Side-chain changes in a minibinder for a DUF4890 protein

The target is a DUF4890 domain-containing protein from Bacteroidales.

Target sequence: MKTIMKLWLVAALMLMGTTTISAQNNQRQRLTREELADKQARHIAQTMAFDEATTKQFVETYTACQKEIWALGTRMKGARKQANAQQQTEAEAKQDIARQFERSEKLLQIRQKYYAEYSKFLTQNQIKRVYVLERRMMKRLANHRPARKPGQRQALQMR

Starting minibinder: SETADEVAFKAYVMLRELMAQNEPDGDTEKKIWDIFLDVLNAKNEAEFEAAMAKLKKALGSFSGEDLKESLYELLRKYFEMTQ

Predicted structure:
């Protein structure tokens, strides 16, 4: 098994050199939610400037966390059932409140589990920044491309 | 220059933000994710327009009009880039 074949998805080699057309049919496959989460994880890792080994661990950990969150939503179908407050009984309202608390508790458990997993290979400051980036991803997307150069921020700080 | 993968990634993040702001129930959330993936995977303009119409209808009650319009723009851009 060629070690370089593990990197055959590297765009520069496959796109610029020899055409393996069947290996280049990346746009014919149906995109999945897992692949999109992988892309988000890699974007976070790039913004954090993680090395290759840390990037791999982070992407695996992040994606596993997202899958657990998605599975929770599926199991709790109807927990946020839209109800006209004027049409809902007191018993139904009480049950909806209880379901909301249960969902919040399970989400917290998942977050705590994966905080422990991150702590195996990230510093606490790195984990904190990962959470900040995830929350602010939308606000930064219009500006976050390879347009931010590392030296530009340091130059501004020196002033 | 922006790649198709980056456009799809941005659209994905925008829909995640819309979900966080609106907190739909699990059935509604799953339906919208399935429609979103249908838009991304549309093979021709007829499929794209049909899936986009369903997405706009499913998001009709969602707050975040600027986010919704940005999402629709990114999905159309992605479709145009992948044809």
């Amino acid at each position: 098994m060629k070690t370089i074949m593990k990197l055959w998805l590297v765009a520069a080699l496959m796109l610029m050199g020899t055409t393996t057309i069947s290996a280049q049919n990346n746009q014919r496959q149906r995109l999945t939610r897992e692949e999109l989460a992988d892309k988000q994880a890699r974007h976070i890792a790039q913004t954090m400037a993680f090395d290759e080994a840390t990037t791999k661990q982070f992407v695996e950990t992040y994606t596993a966390c997202q899958k657990e969150i998605w599975a929770l939503g599926t199991r709790m179908k109807g927990a946020r059932k839209q109800a006209n407050a004027q049409q809902q009984t007191e018993a139904e309202a009480k049950q909806d409140i209880a379901r909301q608390f249960e969902r919040s508790e399970k989400l917290l458990q998942i977050r705590q589990k994966y905080y422990a997993e991150y702590s195996k290979f990230l510093t606490q400051n790195q984990i904190k920044r990962v959470y900040v980036l995830e929350r602010r991803m939308m606000k930064r997307l219009a500006n976050h491309r390879p347009a931010r150069k590392p030296g530009q921020r340091q130059a501004l700080q020196m002033r | 220059s922006e790649t198709a993968d980056e456009v799809a990634f941005k659209a994905y993040v925008m829909l995640r933000e819309l979900m966080a702001q609106n907190e739909p129930d699990g059935d509604t959330e799953k339906k919208i994710w399935d429609i979103f993936l249908d838009v991304l995977n549309a093979k021709n303009e007829a499929e794209f327009e049909a899936a986009m119409a369903k997405l706009k209808k499913a998001l009709g009650s969602f707050s975040g009009e600027d986010l919704k319009e940005s999402l629709y723009e990114l999905l159309r851009k992605y479709f145009e880039m992948t044809q």

No affinity measurements back what follows: the structures and outcomes are all computed predictions.

1. The first round makes F9V/D25V/Y78F in the binder. F9, on helix 1, lies against target K39, Q40, H43 and M137, loop residue D25 grazes target R80, and Y78, on helix 4, rests on target L31. The predicted effect is positive, and this becomes the working design. The binder shifts position: V9 keeps target K39 and Q40, V25 brushes target K77 and G78, and F78 stays on target L31. A smaller residue at 9 may let the helix settle better, and phenylalanine plausibly suits a leucine neighbour, but no mutation can be credited alone.

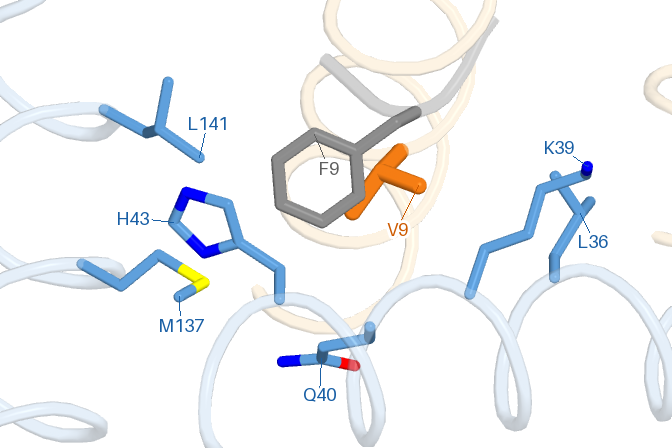
F9V beside target K39, Q40, H43 and M137, with the old side chain gray, the new one orange and target residues blue. Only one of the repeated predictions is pictured each time, with dashes for its possible hydrogen bonds; only those that persist from model to model count as bonds in the text.

2. Next comes V9I/V25D/T28R. Binder V9 sits on target K39 and Q40, while V25 and helix 2's T28 skim target K77/G78 and K81, respectively. The predicted effect is about neutral, so the working design stays. I9 keeps the same partners, and D25 and R28 find no lasting ones. Position 9 seems to accept either branched hydrophobic residue.

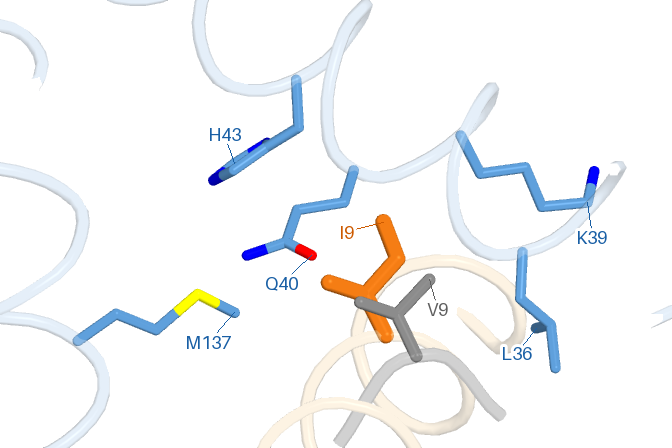
V9I with target L36, K39 and Q40.

3. E73S shortens a glutamate on binder helix 4 that has no consistent contact with the target. The predicted effect is strongly negative, and the mutation is dropped. The variant has no reliable bound arrangement, a result the contacts do not explain.

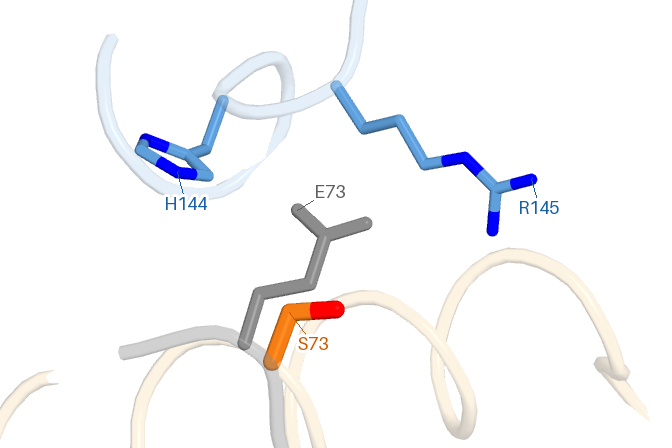
E73S near target H144 and R145, overlaid on the earlier pose.

4. V25D/N41W changes the binder's loop and helix 2. V25 only brushes target K77 and G78, whereas N41 nestles against target R30 and L31 and hydrogen-bonds to the L31 backbone. The pair has a large negative predicted effect and is discarded. The binder can no longer be placed with confidence. Since V25D was tolerated in round 2, suspicion falls on the bulky tryptophan, which probably cannot reproduce that hydrogen bond.

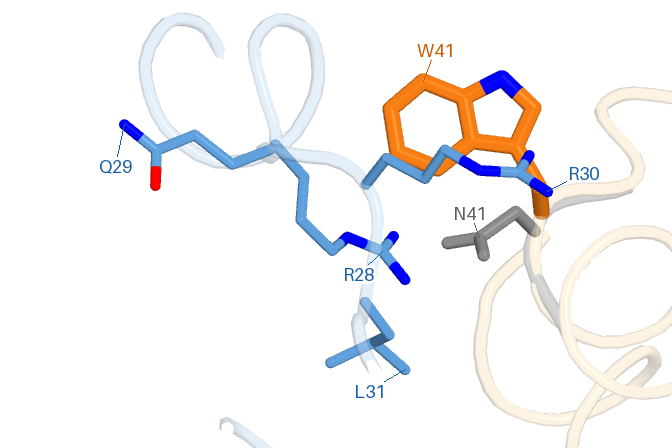
N41W by target Q29, R30 and L31, overlaid on the earlier pose.

5. In P24I/W33A/S70M, binder loop residue P24 has no regular partner, W33 on helix 2 lies against target R33, and S70 on helix 4 touches target H144. The predicted effect is sharply negative, and none is kept. No dependable complex emerges. Losing an aromatic face against arginine could be costly, as could crowding the histidine or loosening the loop, and this round cannot separate them.

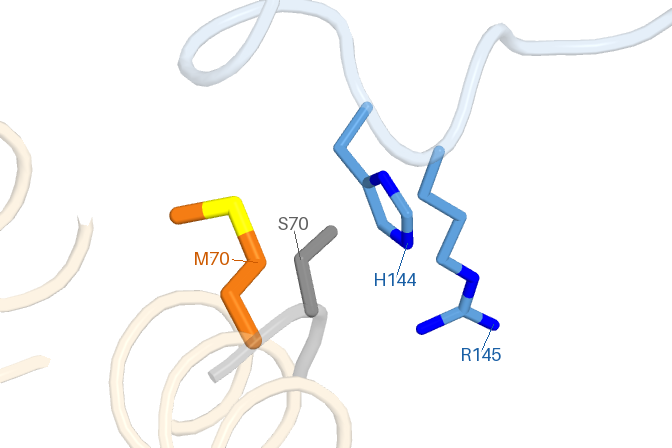
S70M near target H144 and R145, superimposed on the earlier pose.

6. This round tries M14Q/N41R/L74Y. Binder M14, on helix 1, contacts target L141 and H144, N41 bonds to the target L31 backbone, and L74, on helix 4, makes no lasting target contact. A strongly negative predicted effect leaves the working design unchanged. The variant's placement is uncertain. Arginine may be too long for the backbone bond and repelled by target R30, though either other mutation could contribute.

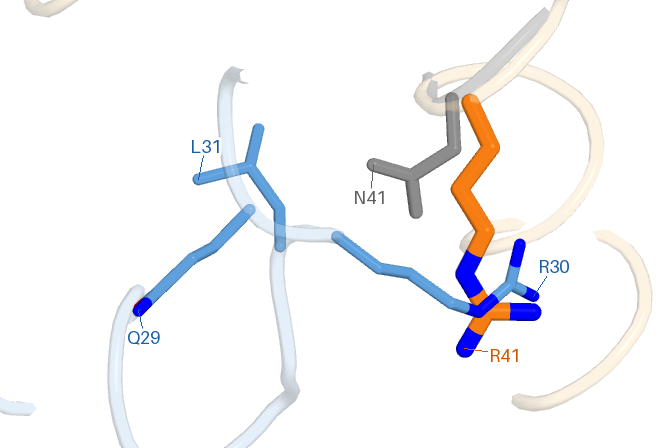
N41R with target Q29, R30 and L31, overlaid on the earlier pose.

7. N41Q/L67Q/E69H alters the binder's contact with target R30 and L31, plus two helix 4 residues: L67, which touches target A142, and E69, which has no steady partner. The predicted effect is heavily negative, and the set is dropped. No clear binding mode remains. Glutamine's extra carbon may misplace the amide at 41, or the loss of hydrophobic L67 may matter.

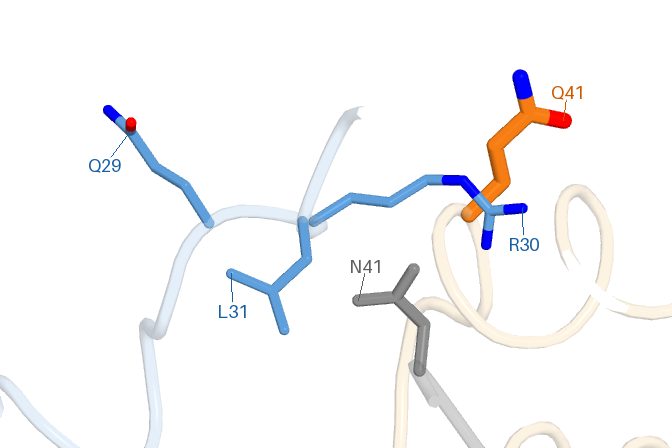
N41Q beside target Q29, R30 and L31, shown on the earlier pose.

8. K10G/L37K/N41V replaces binder K10 on helix 1, which leans on target L141, L37 on helix 2, which meets target T32, and the backbone-bonding N41. Here the predicted effect is strongly negative, so nothing carries forward. The modelled complex is unreliable. Valine's side chain cannot hydrogen-bond, glycine tends to weaken helices, and lysine adds positive charge near target arginines. Every N41 replacement has fared badly, though always alongside other mutations.

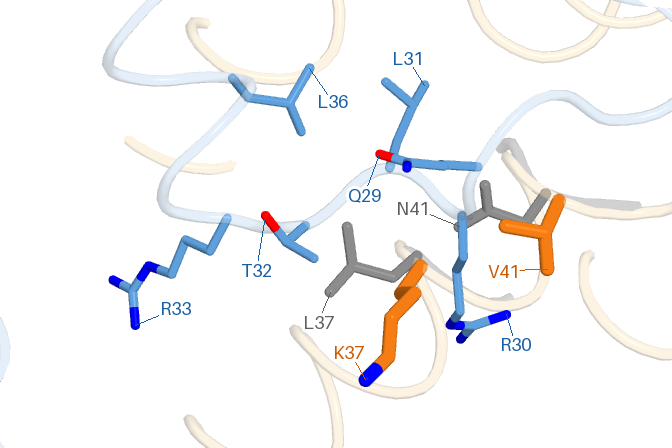
L37K/N41V near target R30, L31, T32 and R33, overlaid on the earlier pose.

9. E17L/E69D changes two binder glutamates. E17, on helix 1, rests on target M138, while E69 has no regular contact. The predicted effect is positive, and both join the working design. L17 reaches target A142 as well as M138, and D69 grazes target P146. Leucine probably suits this nonpolar patch better than a charged group does, although D69 may share the credit.

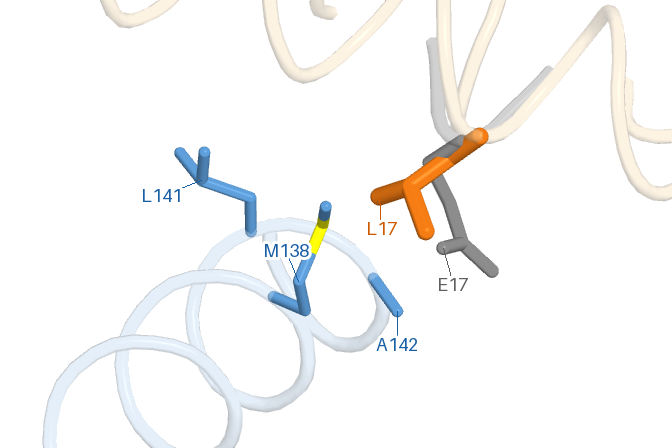
E17L with target M138, L141 and A142.

10. D5Y replaces an aspartate on binder helix 1 that lies against target K39 and forms a salt bridge with it. The predicted effect is large and negative, so D5 stays. The variant finds no convincing position on the target. Losing the charge pair is the likely cause, perhaps compounded by tyrosine's bulk.

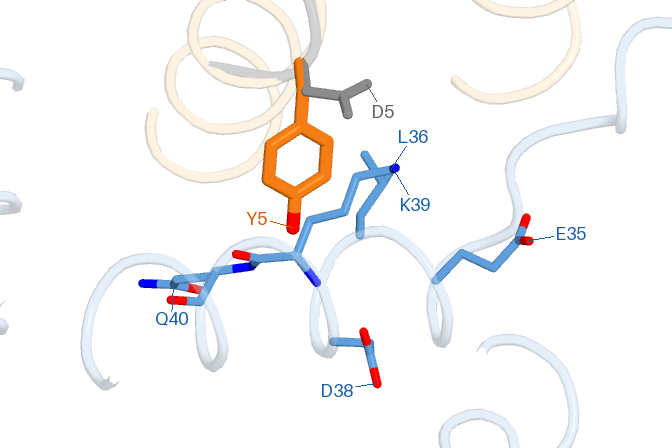
D5Y near target E35, D38 and K39, superimposed on the earlier pose.

11. Y12F/P24L involves binder Y12, on helix 1 against target L36 and A37, and P24, now lightly touching target Q82. With a roughly neutral predicted effect, neither is adopted. F12 keeps the tyrosine's partners and adds target R33, while L24 skims target R80. The ring at 12 appears to matter more than its hydroxyl.

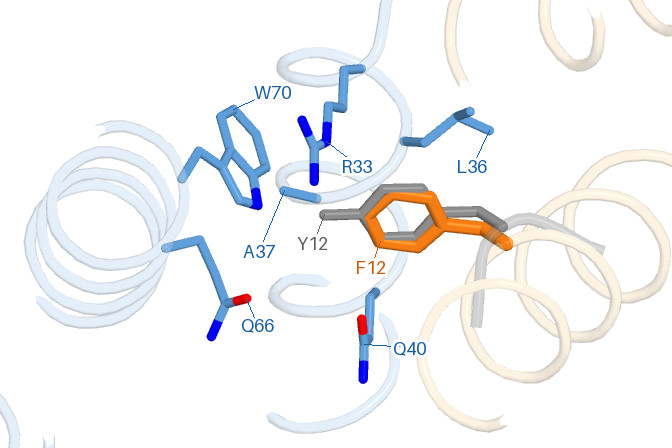
Y12F among target R33, L36, A37 and Q40.

12. E73I changes the binder helix 4 glutamate that now just reaches target P146 and A147. The predicted effect is strongly negative, and E73 is retained. No trustworthy bound structure results. Both serine and isoleucine fare badly here, suggesting that glutamate's charge or reach matters, though such faint contacts hardly explain the size of the loss.

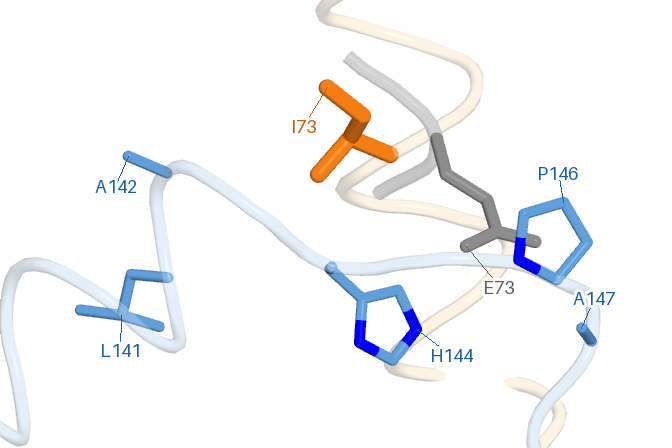
E73I with target H144, P146 and A147.

13. D66H swaps out an aspartate on binder helix 4 that forms a salt bridge with target R145. The predicted effect is essentially nil, and the working design keeps D66. H66 lies against the same arginine without the bridge. That packing may compensate, or this charge pair may simply contribute little.

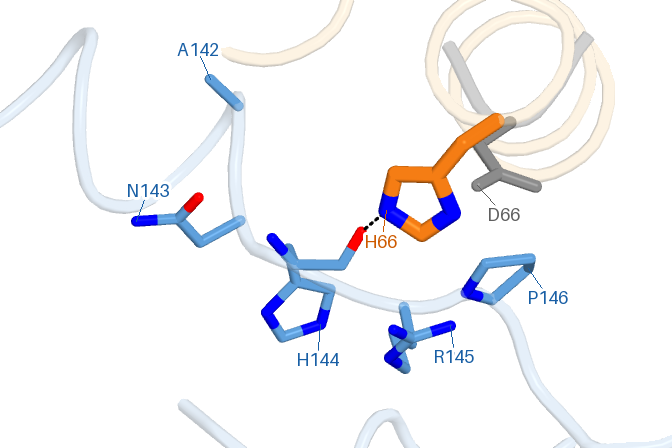
D66H beside target H144, R145 and P146.

14. V13Y/L17Y puts two tyrosines on binder helix 1. V13 sits among target Q40, M137, M138 and L141, and L17 covers target M138 and A142. Together they have a sharply negative predicted effect and are set aside. The binder's placement becomes uncertain. Two large rings probably overfill this closely packed surface, though either might be responsible alone.

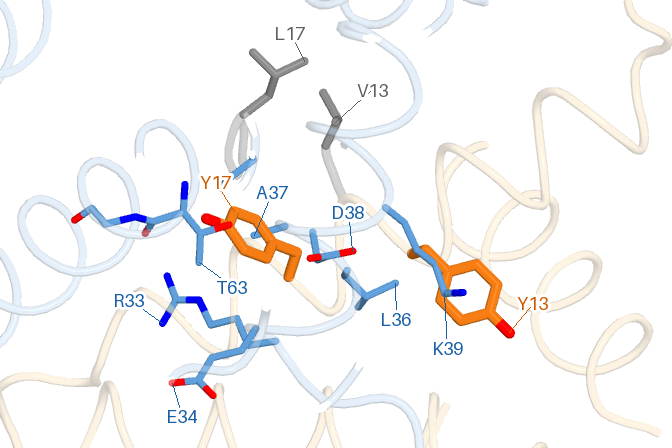
V13Y/L17Y overlaid on the earlier pose, with target residues including R33, L36, A37 and K39.

15. L17I moves the branch point of the binder side chain facing target M138 and A142. The predicted effect is positive, and I17 enters the working design. It keeps both partners and adds target L141. Elsewhere, binder M14 gains contact with target H144, binder S70 hydrogen-bonds to that histidine, and binder D66 meets target P146, while binder V13 loses target M138. Since leucine and isoleucine are the same size, shape likely explains the gain, perhaps by seating the neighbouring residues better.

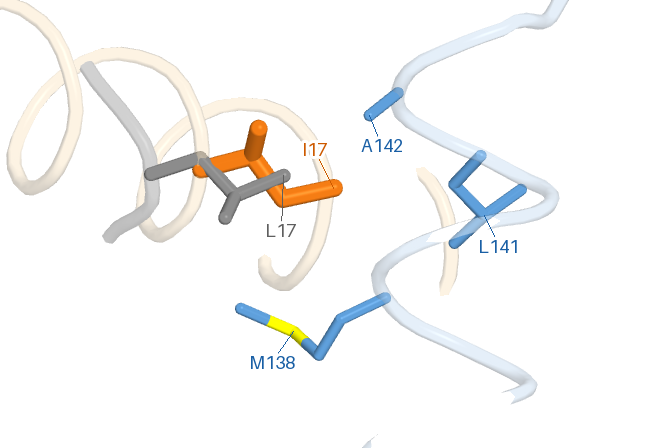
L17I against target M138, L141 and A142.

16. V9D places an acid on binder helix 1 where valine rests on target K39 and Q40. The predicted effect is strongly negative, and V9 stays. D9 only grazes target L36 and Q40, and binder D66 loses target P146. No salt bridge to target K39 appears, suggesting that position 9 needs to pack against the carbon portions of these polar side chains.

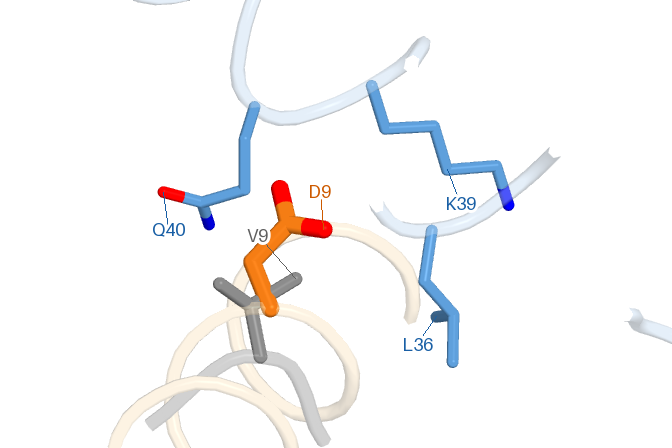
V9D with target L36, K39 and Q40.

The best design overall is the one from round 15. It carries F9V/E17I/D25V/E69D/Y78F, ranks far above the start in the predictions, and has a confidently modelled interface.

Final sequence: SETADEVAVKAYVMLRILMAQNEPVGDTEKKIWDIFLDVLNAKNEAEFEAAMAKLKKALGSFSGEDLKDSLYELLRKFFEMTQ

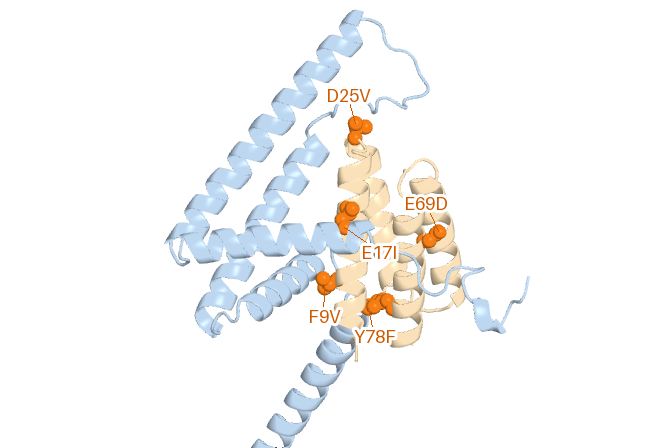
The whole final complex, with the target pale blue, the binder pale orange and side chains that differ from the start as orange spheres.

On binder helix 1, the predictions favor compact hydrophobic residues: valine or isoleucine at 9 against target K39 and Q40, and valine at 13 with isoleucine at 17 on the target patch of M137, M138, L141 and A142. They also favor aspartate at 5 for target K39, and accept tyrosine or phenylalanine at 12 over target L36 and A37. Binder R16 hydrogen-bonds to target Q40 and Y62, but its importance is untested.

On helix 2, the predictions support keeping W33 against target R33 and N41 at the target L31 backbone, although that evidence comes from combined mutations. Binder E29 and D38, never varied, pair with target R33 and R30. On helix 4, S70 bonds to target H144, F78 covers target L31, and glutamate is preferred at 73, where it ends up hydrogen-bonded to the target A147 backbone.

The clearest changes to avoid, by these predictions, are aspartate at 9, tyrosine at 5, paired tyrosines at 13 and 17, and serine or isoleucine at 73.